Substitutions in a minibinder against a Corynebacterium PTS sugar transporter subunit IIA

The starting design was a 94-residue minibinder that laid its first helix across subunit IIA of a Corynebacterium PTS sugar transporter. All structures and changes in binding described here came from computation, and none was checked by measurement.

Target sequence: MIIHAPLSGTVTPLAQVPDPVFSAGMVGDGMAVTPPDDAETLHVVAPVSGRLVQVMPHAFAILTPEGPGILVHVGLDTVELEGRGFATHKAKGDQVAAGEEVITVTAGVVREAELSLVCPVVVMDAAGTAIARRADADAAIDSGELLFELS

Starting design: SEERLMALQLIMALFIIELYSEYKKMGYDLELVDEEELEKYDKYDVDFDEDFLISVYLAEKDGKEYLILEGYDKEDKNFNTPEVEVYLEPIKRN

Predicted structure:
């Protein structure tokens, strides 16, 4: 099962995300994408097809038909913004296809708050997830390209 | 169902991320308590129903430790906001 990049930017290994919740694996394994420093608007899309079990202004989670869950968090500590700079286009319970836009971000709002825009993408799987392939660290990646693949 | 349990775990993960951010902003260091270490905290008589999925955290600030428990009803069809209990007195690990 391929997990697609939910936005364009630079591939960031999860261990390099400056937040122990992600870098220490407290949630799960995965990869992150860091958008360009000069991006004005971020279009955050579903990395997989499935059912949205939760949508927040700055985060969402998808349950896939295959069983694994995929969580996307937009930026770090972005809950502090209380939705400022974020617009949601989907709701809890919606079915989505990979590539459908879920969240639009006004990047300037997040940068003015001095918060990181790195976006972790994490897999949760009861069977114990094995990531078979990963996009190369520090490589440029476009939205919809392979970020990582589950075994 | 396995699908319902996975959905709840995803929702819990989202709230854990935000809980960590909120407590960090208030100056606490947070640590998730492993299942193997939960027995060290039995003395607090935590009264979550056995039908709850529970996450336990240690919060530390200024040399004091606090226990934070976050629980979700496994049978809640709407995946409502978690119940959170906070023990505000300093705790000591066994």
């Amino acid at each position: 099962m391929i997990i697609h990049a939910p936005l364009s930017g630079t591939v960031t290994p999860l261990a390099q995300v400056p937040d122990p919740v992600f870098s220490a694996g407290m949630v799960g394994d995965g990869m992150a994408v860091t958008p360009p420093d000069d991006a004005e608007t971020l279009h955050v899309v579903a990395p997989v097809s499935g059912r949205l079990v939760q949508v927040m202004p700055h985060a969402f989670a998808i349950l896939t038909p295959e069983g694994p869950g995929i969580l996307v968090h937009v930026g770090l500590d972005t809950v502090e913004l209380e939705g400022r700079g974020f617009a949601t286009h989907k709701a809890k319970g919606d079915q989505v296809a990979a590539g459908e836009e879920v969240i639009t971000v006004t990047a300037g709002v997040v940068r003015e708050a001095e918060l990181s825009l790195v976006c972790p993408v994490v897999v949760m799987d009861a069977a114990g997830t094995a990531i078979a392939r990963r996009a190369d660290a520090d490589a440029a990646i476009d939205s919809g390209e392979l970020l990582f693949e589950l075994s | 169902s396995e699908e319902r349990l996975m959905a709840l775990q995803l929702i819990m993960a989202l709230f854990i991320i935000e809980l960590y951010s909120e407590y960090k902003k208030m100056g606490y260091d947070l640590e998730l308590v492993d299942e193997e270490e939960l027995e060290k905290y039995d003395k607090y008589d935590v009264d979550f129903d056995e039908d709850f999925l529970i996450s336990v955290y240690l919060a530390e600030k200024d040399g004091k430790e606090y226990l934070i428990l976050e629980g979700y009803d496994k049978e809640d069809k709407n995946f409502n906001t978690p119940e959170v209990e906070v023990y505000l007195e300093p705790i000591k690990r066994n």

The binder's Met6, Leu10, Ala13, Leu14 and Ile17 covered a largely hydrophobic target surface that included Val27, Val53, Met56, Leu71 and Met124. Further along the helix the contacts turned polar, with Glu18 meeting the target's His58 and His73, and Ser21 and Lys24 meeting its Asp77. This design served as the first lead.

The first variant combined L14F and L32Y. Leu14, in the helix, had rested against the target's Gln54, Met56 and Leu71, while Leu32, in the first strand, had grazed its Met26. Carrying both substitutions, the binder was predicted to be weaker than the starting design. It could not be placed reliably on the target. A rigid phenyl ring may have crowded the space that leucine filled, though Tyr32 could also have been responsible.

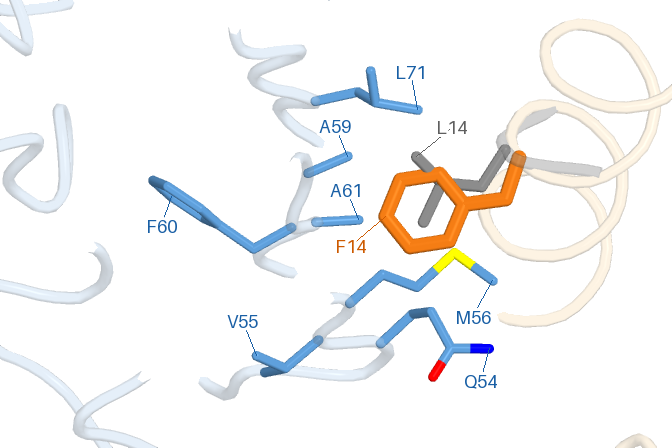
L14F beside the target's Gln54, Met56 and Leu71, with the old side chain gray, the new one orange and target residues blue. These views use one predicted model apiece and draw its polar contacts as dashes; the description keeps to bonds found in a majority of the models.

E18N and E31R came next. Glu18 had hydrogen-bonded to the target's His58 and His73 and touched its Val79; Glu31, in the first strand, had no lasting partner. In this variant, predicted recognition of the target was better, and it became the current lead. Asn18 kept the His58 bond and the Val79 contact, Arg31 stayed free, and Leu14 gained the target's Phe60. A shorter side chain may have fitted more easily beside the histidines, but the two substitutions were not separated.

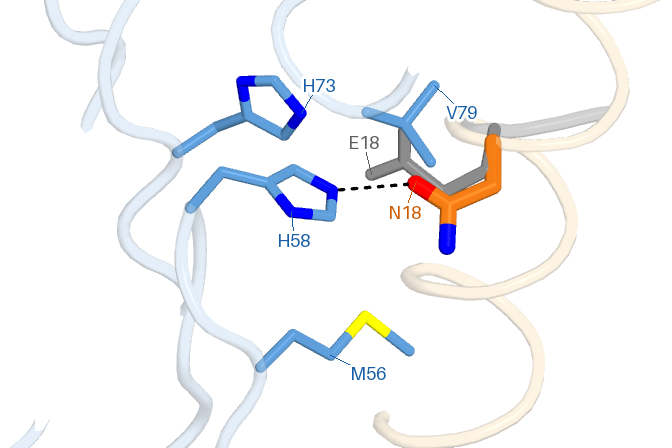
E18N with the target's His58, His73 and Val79.

Another design carried Q9R, E37D and F79K. Gln9, in the helix, had only brushed the target's Met124, and the loop residues Glu37 and Phe79 had no steady contacts in the current lead. Under these substitutions, the modelled interface became neither appreciably stronger nor weaker, and they were set aside. Arg9 brushed Met124 much as glutamine had, and the loop positions remained unengaged, which probably left little to change.

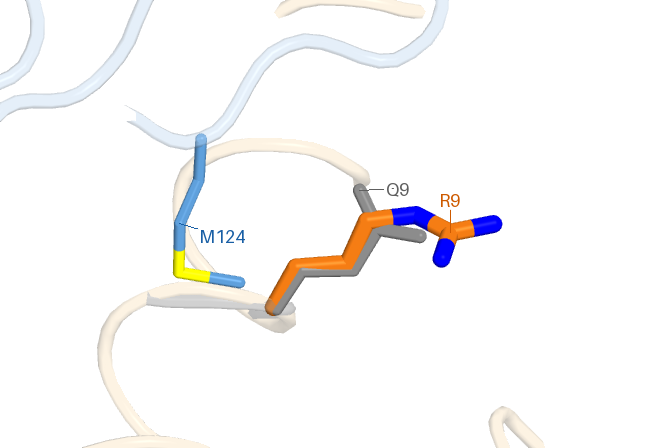
Q9R next to the target's Met124.

Q9R was then combined with Y72T and N80K. Besides Gln9 at the edge of the interface, these replaced Tyr72, a fourth-strand residue with no target partner, and Asn80, a loop residue that skimmed the target's Lys92. The changes seemed to help predicted binding, and all three entered the current lead. None of the new side chains made a firm contact. Elsewhere, Leu14 gained the target's Ala61, Tyr57 its Met26 and Phe79 its Lys92, while Ile11 left its Val53. The benefit may have come from a small resettling of the binder.

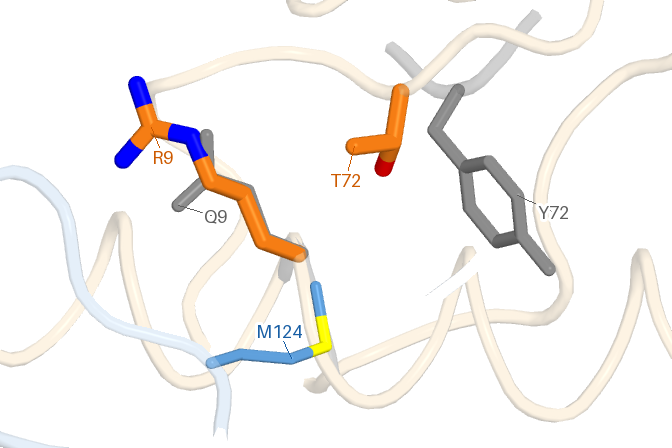
Q9R, from the design also carrying Y72T, with the target's Met124.

R9V and K24A both altered the helix. Arg9 had lain loosely by the target's Met124, and Lys24 had formed salt bridges with its Asp19 and Asp77. With this pair, the binder was computed to be weaker than the current lead. Val9 was as peripheral as arginine, but Ala24 reached neither aspartate, and contacts made by Met6 and Phe79 also lapsed. Losing the salt bridges was the likeliest cause.

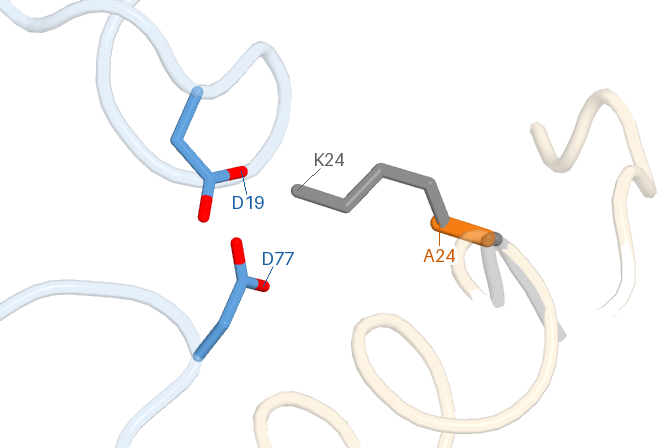
K24A with the target's Asp19 and Asp77.

The next design took N18D, Y57F and K80N. Asn18 had bonded to the target's His58, Tyr57 in the third strand had touched its Met26, and Lys80 had been free. Predicted recognition of the target was intact, at about the level of the current lead, which was kept. Asp18 bonded to both His58 and His73. Phe57 left Met26, Leu32 picked it up, and Asn80 found no partner. Position 18 apparently tolerated a short polar side chain whether charged or neutral, although gains and losses may have cancelled.

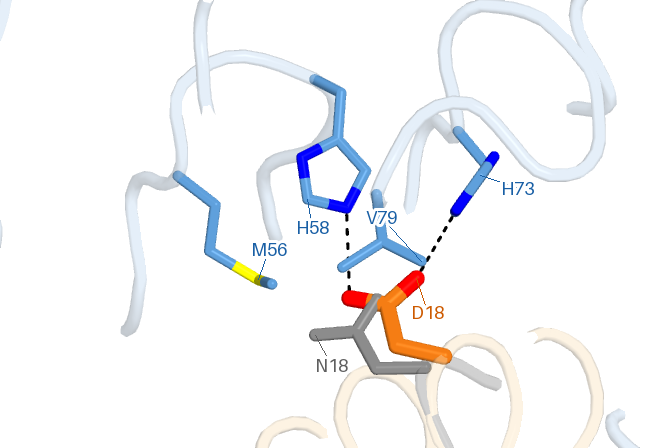
N18D with the target's His58, His73 and Val79.

E3R, L14T and L30K were tried together. Glu3, near the start of the helix, had grazed the target's Leu63, and Leu30, in the first strand, its Met26. Leu14 had nestled among the target's Gln54, Met56, Phe60, Ala61 and Leu71. The modelled interface became weaker, and the design was dropped. Arg3 leaned on Leu63 and bonded to the backbone of the target's Thr64, while Lys30 made no contact. Thr14 hydrogen-bonded to Gln54 but lost Phe60 and Ala61, and Lys24 lost its bridge to the target's Asp19. New polar bonds perhaps failed to repay the lost packing. Together with the phenylalanine result, this suggested that leucine's size and shape suited position 14.

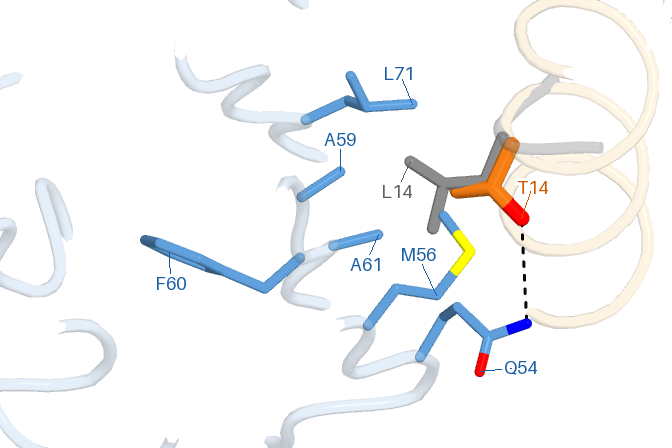
L14T with the target's Gln54, Met56, Phe60, Ala61 and Leu71.

A13W was paired with I68L. Ala13, on the binding face of the helix, had reached only the target's Met124, and Ile68, in the fourth strand, had no target contact. The pair seemed to help computed binding and was carried into the current lead. Trp13 spread over the target's Val27, Gly28, Leu71, Val122, Val123 and Met124, and neighboring helix residues gained contacts too. Leu68 stayed out of the interface. The large indole ring probably buried hydrophobic surface that alanine had left uncovered.

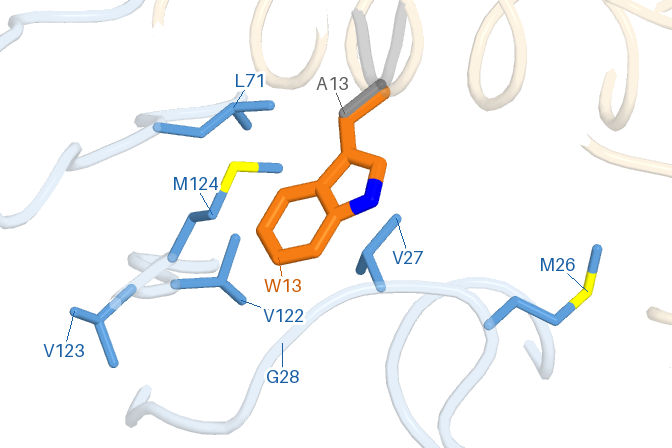
A13W with the target's Val27, Gly28, Leu71, Val122, Val123 and Met124.

W13A and E83Y followed, replacing the tryptophan on that patch and a loop glutamate with no target partner. Carrying them, the binder was expected to be weaker than the current lead, so Trp13 stayed. Ala13 again touched only the target's Met124, the recent gains at Arg9, Leu14 and Ile17 disappeared, and Tyr83 made no contact. Since Leu68 was still present, this supported tryptophan as the source of the earlier improvement, although Tyr83 kept the comparison from being clean.

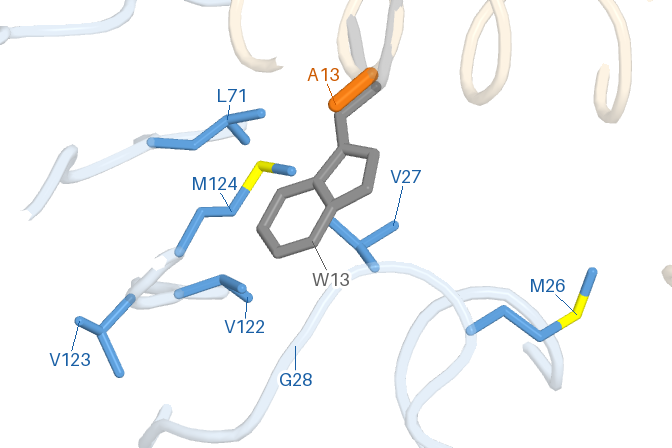
W13A with the target's Val27, Leu71, Val122 and Met124.

K24W and K25R changed the far end of the helix, where Lys24 had bridged the target's Asp19 and Asp77 and Lys25 had lightly met its Glu80. In this variant, predicted recognition was far poorer, and no dependable binding position emerged. Arginine preserved the charge at position 25, so the more plausible culprit was a bulky, uncharged tryptophan facing the aspartates.

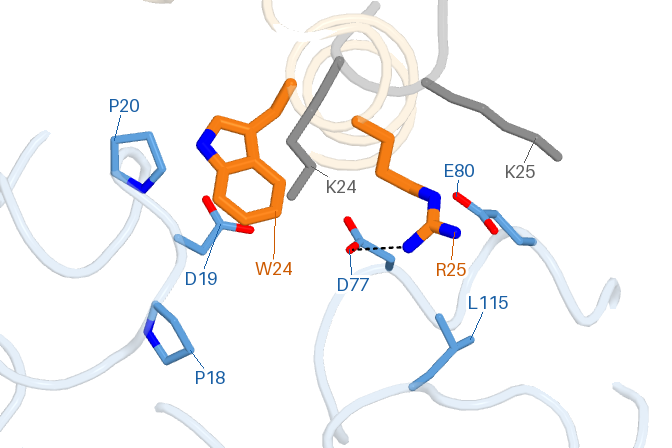
K24W and K25R with the target's Asp19, Asp77 and Glu80.

Y87L and P90I lay in the fifth strand, where neither original residue had held on to the target. Under these substitutions, the modelled interface became much weaker, and they were discarded. Neither new residue contacted the target; Met6 gained the target's Ala126 and Leu14 lost its Ala59. These small shifts did not explain the drop, which may have reflected a disturbance of the binder's own fold.

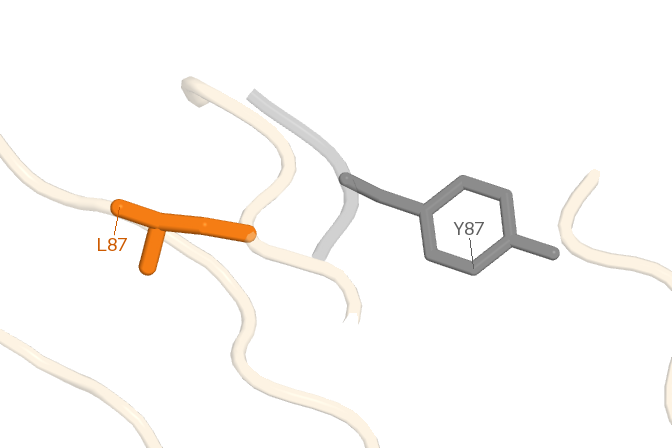
Y87L, with no target residue close enough to be drawn.

E36D, Y41K and V84N also replaced residues without target contacts, Glu36 and Val84 in loops and Tyr41 in the second strand. The changes seemed to help predicted binding, and the design became the current lead. The new residues stayed clear of the target. Asp49 gained a salt bridge to the target's Lys92, Met6 regained its Gly69, and Trp13 exchanged its Gly28, Leu71 and Val122 for Met26. Any benefit was presumably indirect and could not be assigned to one substitution.

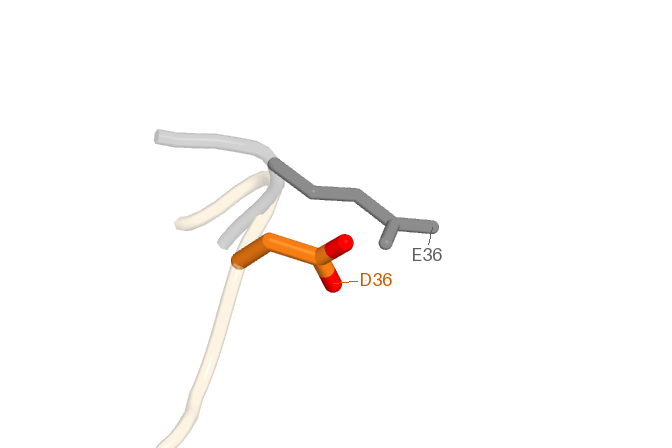
E36D, with the old binder laid onto the new pose and no target residue close enough to be drawn.

A further design combined L10M, K24N and E50Q. Leu10 had sat among the target's Val53, Ala61, Gly69 and Met124, Lys24 had paired with its aspartates, and the loop residue Glu50 had been free. The binder was predicted to be far weaker than the current lead. Met10 kept leucine's partners and added the target's Ile62, but Asn24 and Gln50 engaged nothing, and Asp49 and Asp51 both lost their bridges to the target's Lys92. The loss of charge pairing at both sites was the likely explanation.

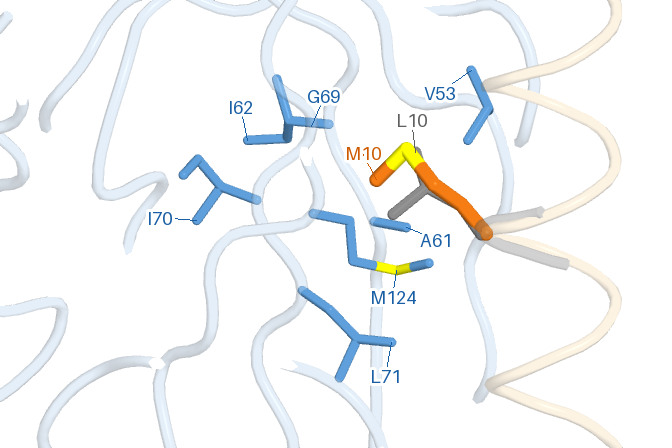
L10M with the target's Val53, Ala61, Ile62, Gly69 and Met124.

E3I, Y20L and D49M each replaced an interface residue. Glu3 had by now formed a salt bridge with the target's Arg51, Tyr20 in the helix had covered its Pro20, Val21 and Met26, and Asp49 in the second strand had bridged its Lys92. Computed recognition was far poorer, and the binder found no trustworthy placement. Removing the acidic partners and the broad aromatic ring could each have contributed.

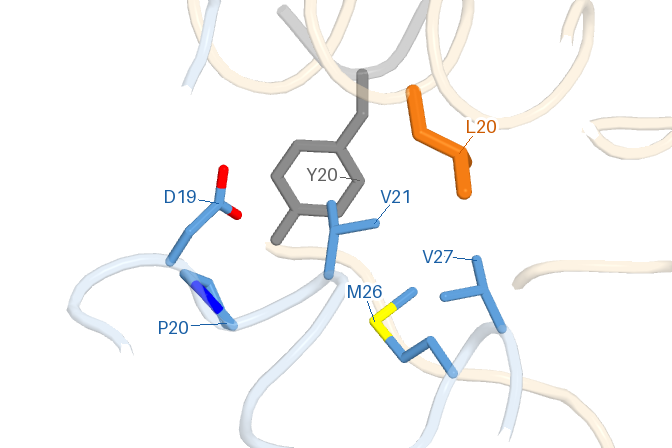
Y20L with the target's Pro20, Val21 and Met26.

K24R was combined with F48Y and L88K. Lys24 had bridged the target's Asp19 and Asp77, Phe48 in the second strand had lain against its Gln54 and Met56, and Leu88 in the fifth had skimmed its Met26. The modelled interface became weaker, and the current lead stood. Arg24 kept both salt bridges, Tyr48 lost Gln54, which bonded to Asp49 instead, and Lys88 made no contact. Keeping the charge at position 24 was therefore not enough to preserve this design; arginine's shape or either companion substitution may have been the cost.

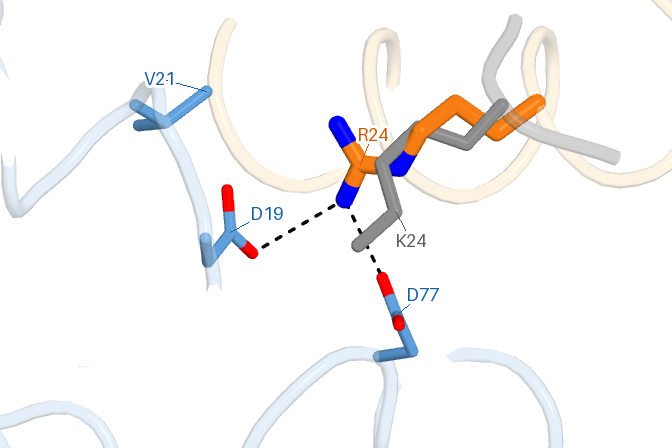
K24R with the target's Asp19, Val21 and Asp77.

The best design overall carried Q9R, A13W, E18N, E31R, E36D, Y41K, I68L, Y72T, N80K and V84N. It was predicted to bind far better than the starting design, with a confidently modelled interface.

Final design: SEERLMALRLIMWLFIINLYSEYKKMGYDLRLVDEDELEKKDKYDVDFDEDFLISVYLAEKDGKEYLLLEGTDKEDKNFKTPENEVYLEPIKRN

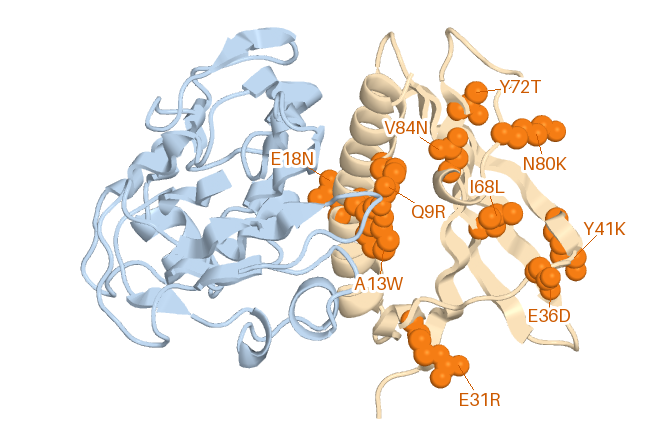
The whole final complex, with the target pale blue, the binder pale orange and side chains that differ from the start as orange spheres.

The predictions favored a helix with Met6, Leu10, Leu14 and Ile17 on the target's hydrophobic surface, a large aromatic at position 13 over its Val27 and Met124, and Tyr20 against its Pro20 and Val21. Around that core they favored a short polar residue at position 18 for the target's His58, Lys24 for its Asp19 and Asp77, and acidic residues at position 3 for its Arg51 and at 49 and 51 for its Lys92. Phe48 added packing against the target's Gln54 and Met56.

They disfavored designs that made position 14 aromatic or small and polar, shrank Trp13, replaced Lys24, or altered Tyr87 and Pro90 together. Because every design changed several residues at once, these preferences remained inferences, best supported at positions 13 and 24.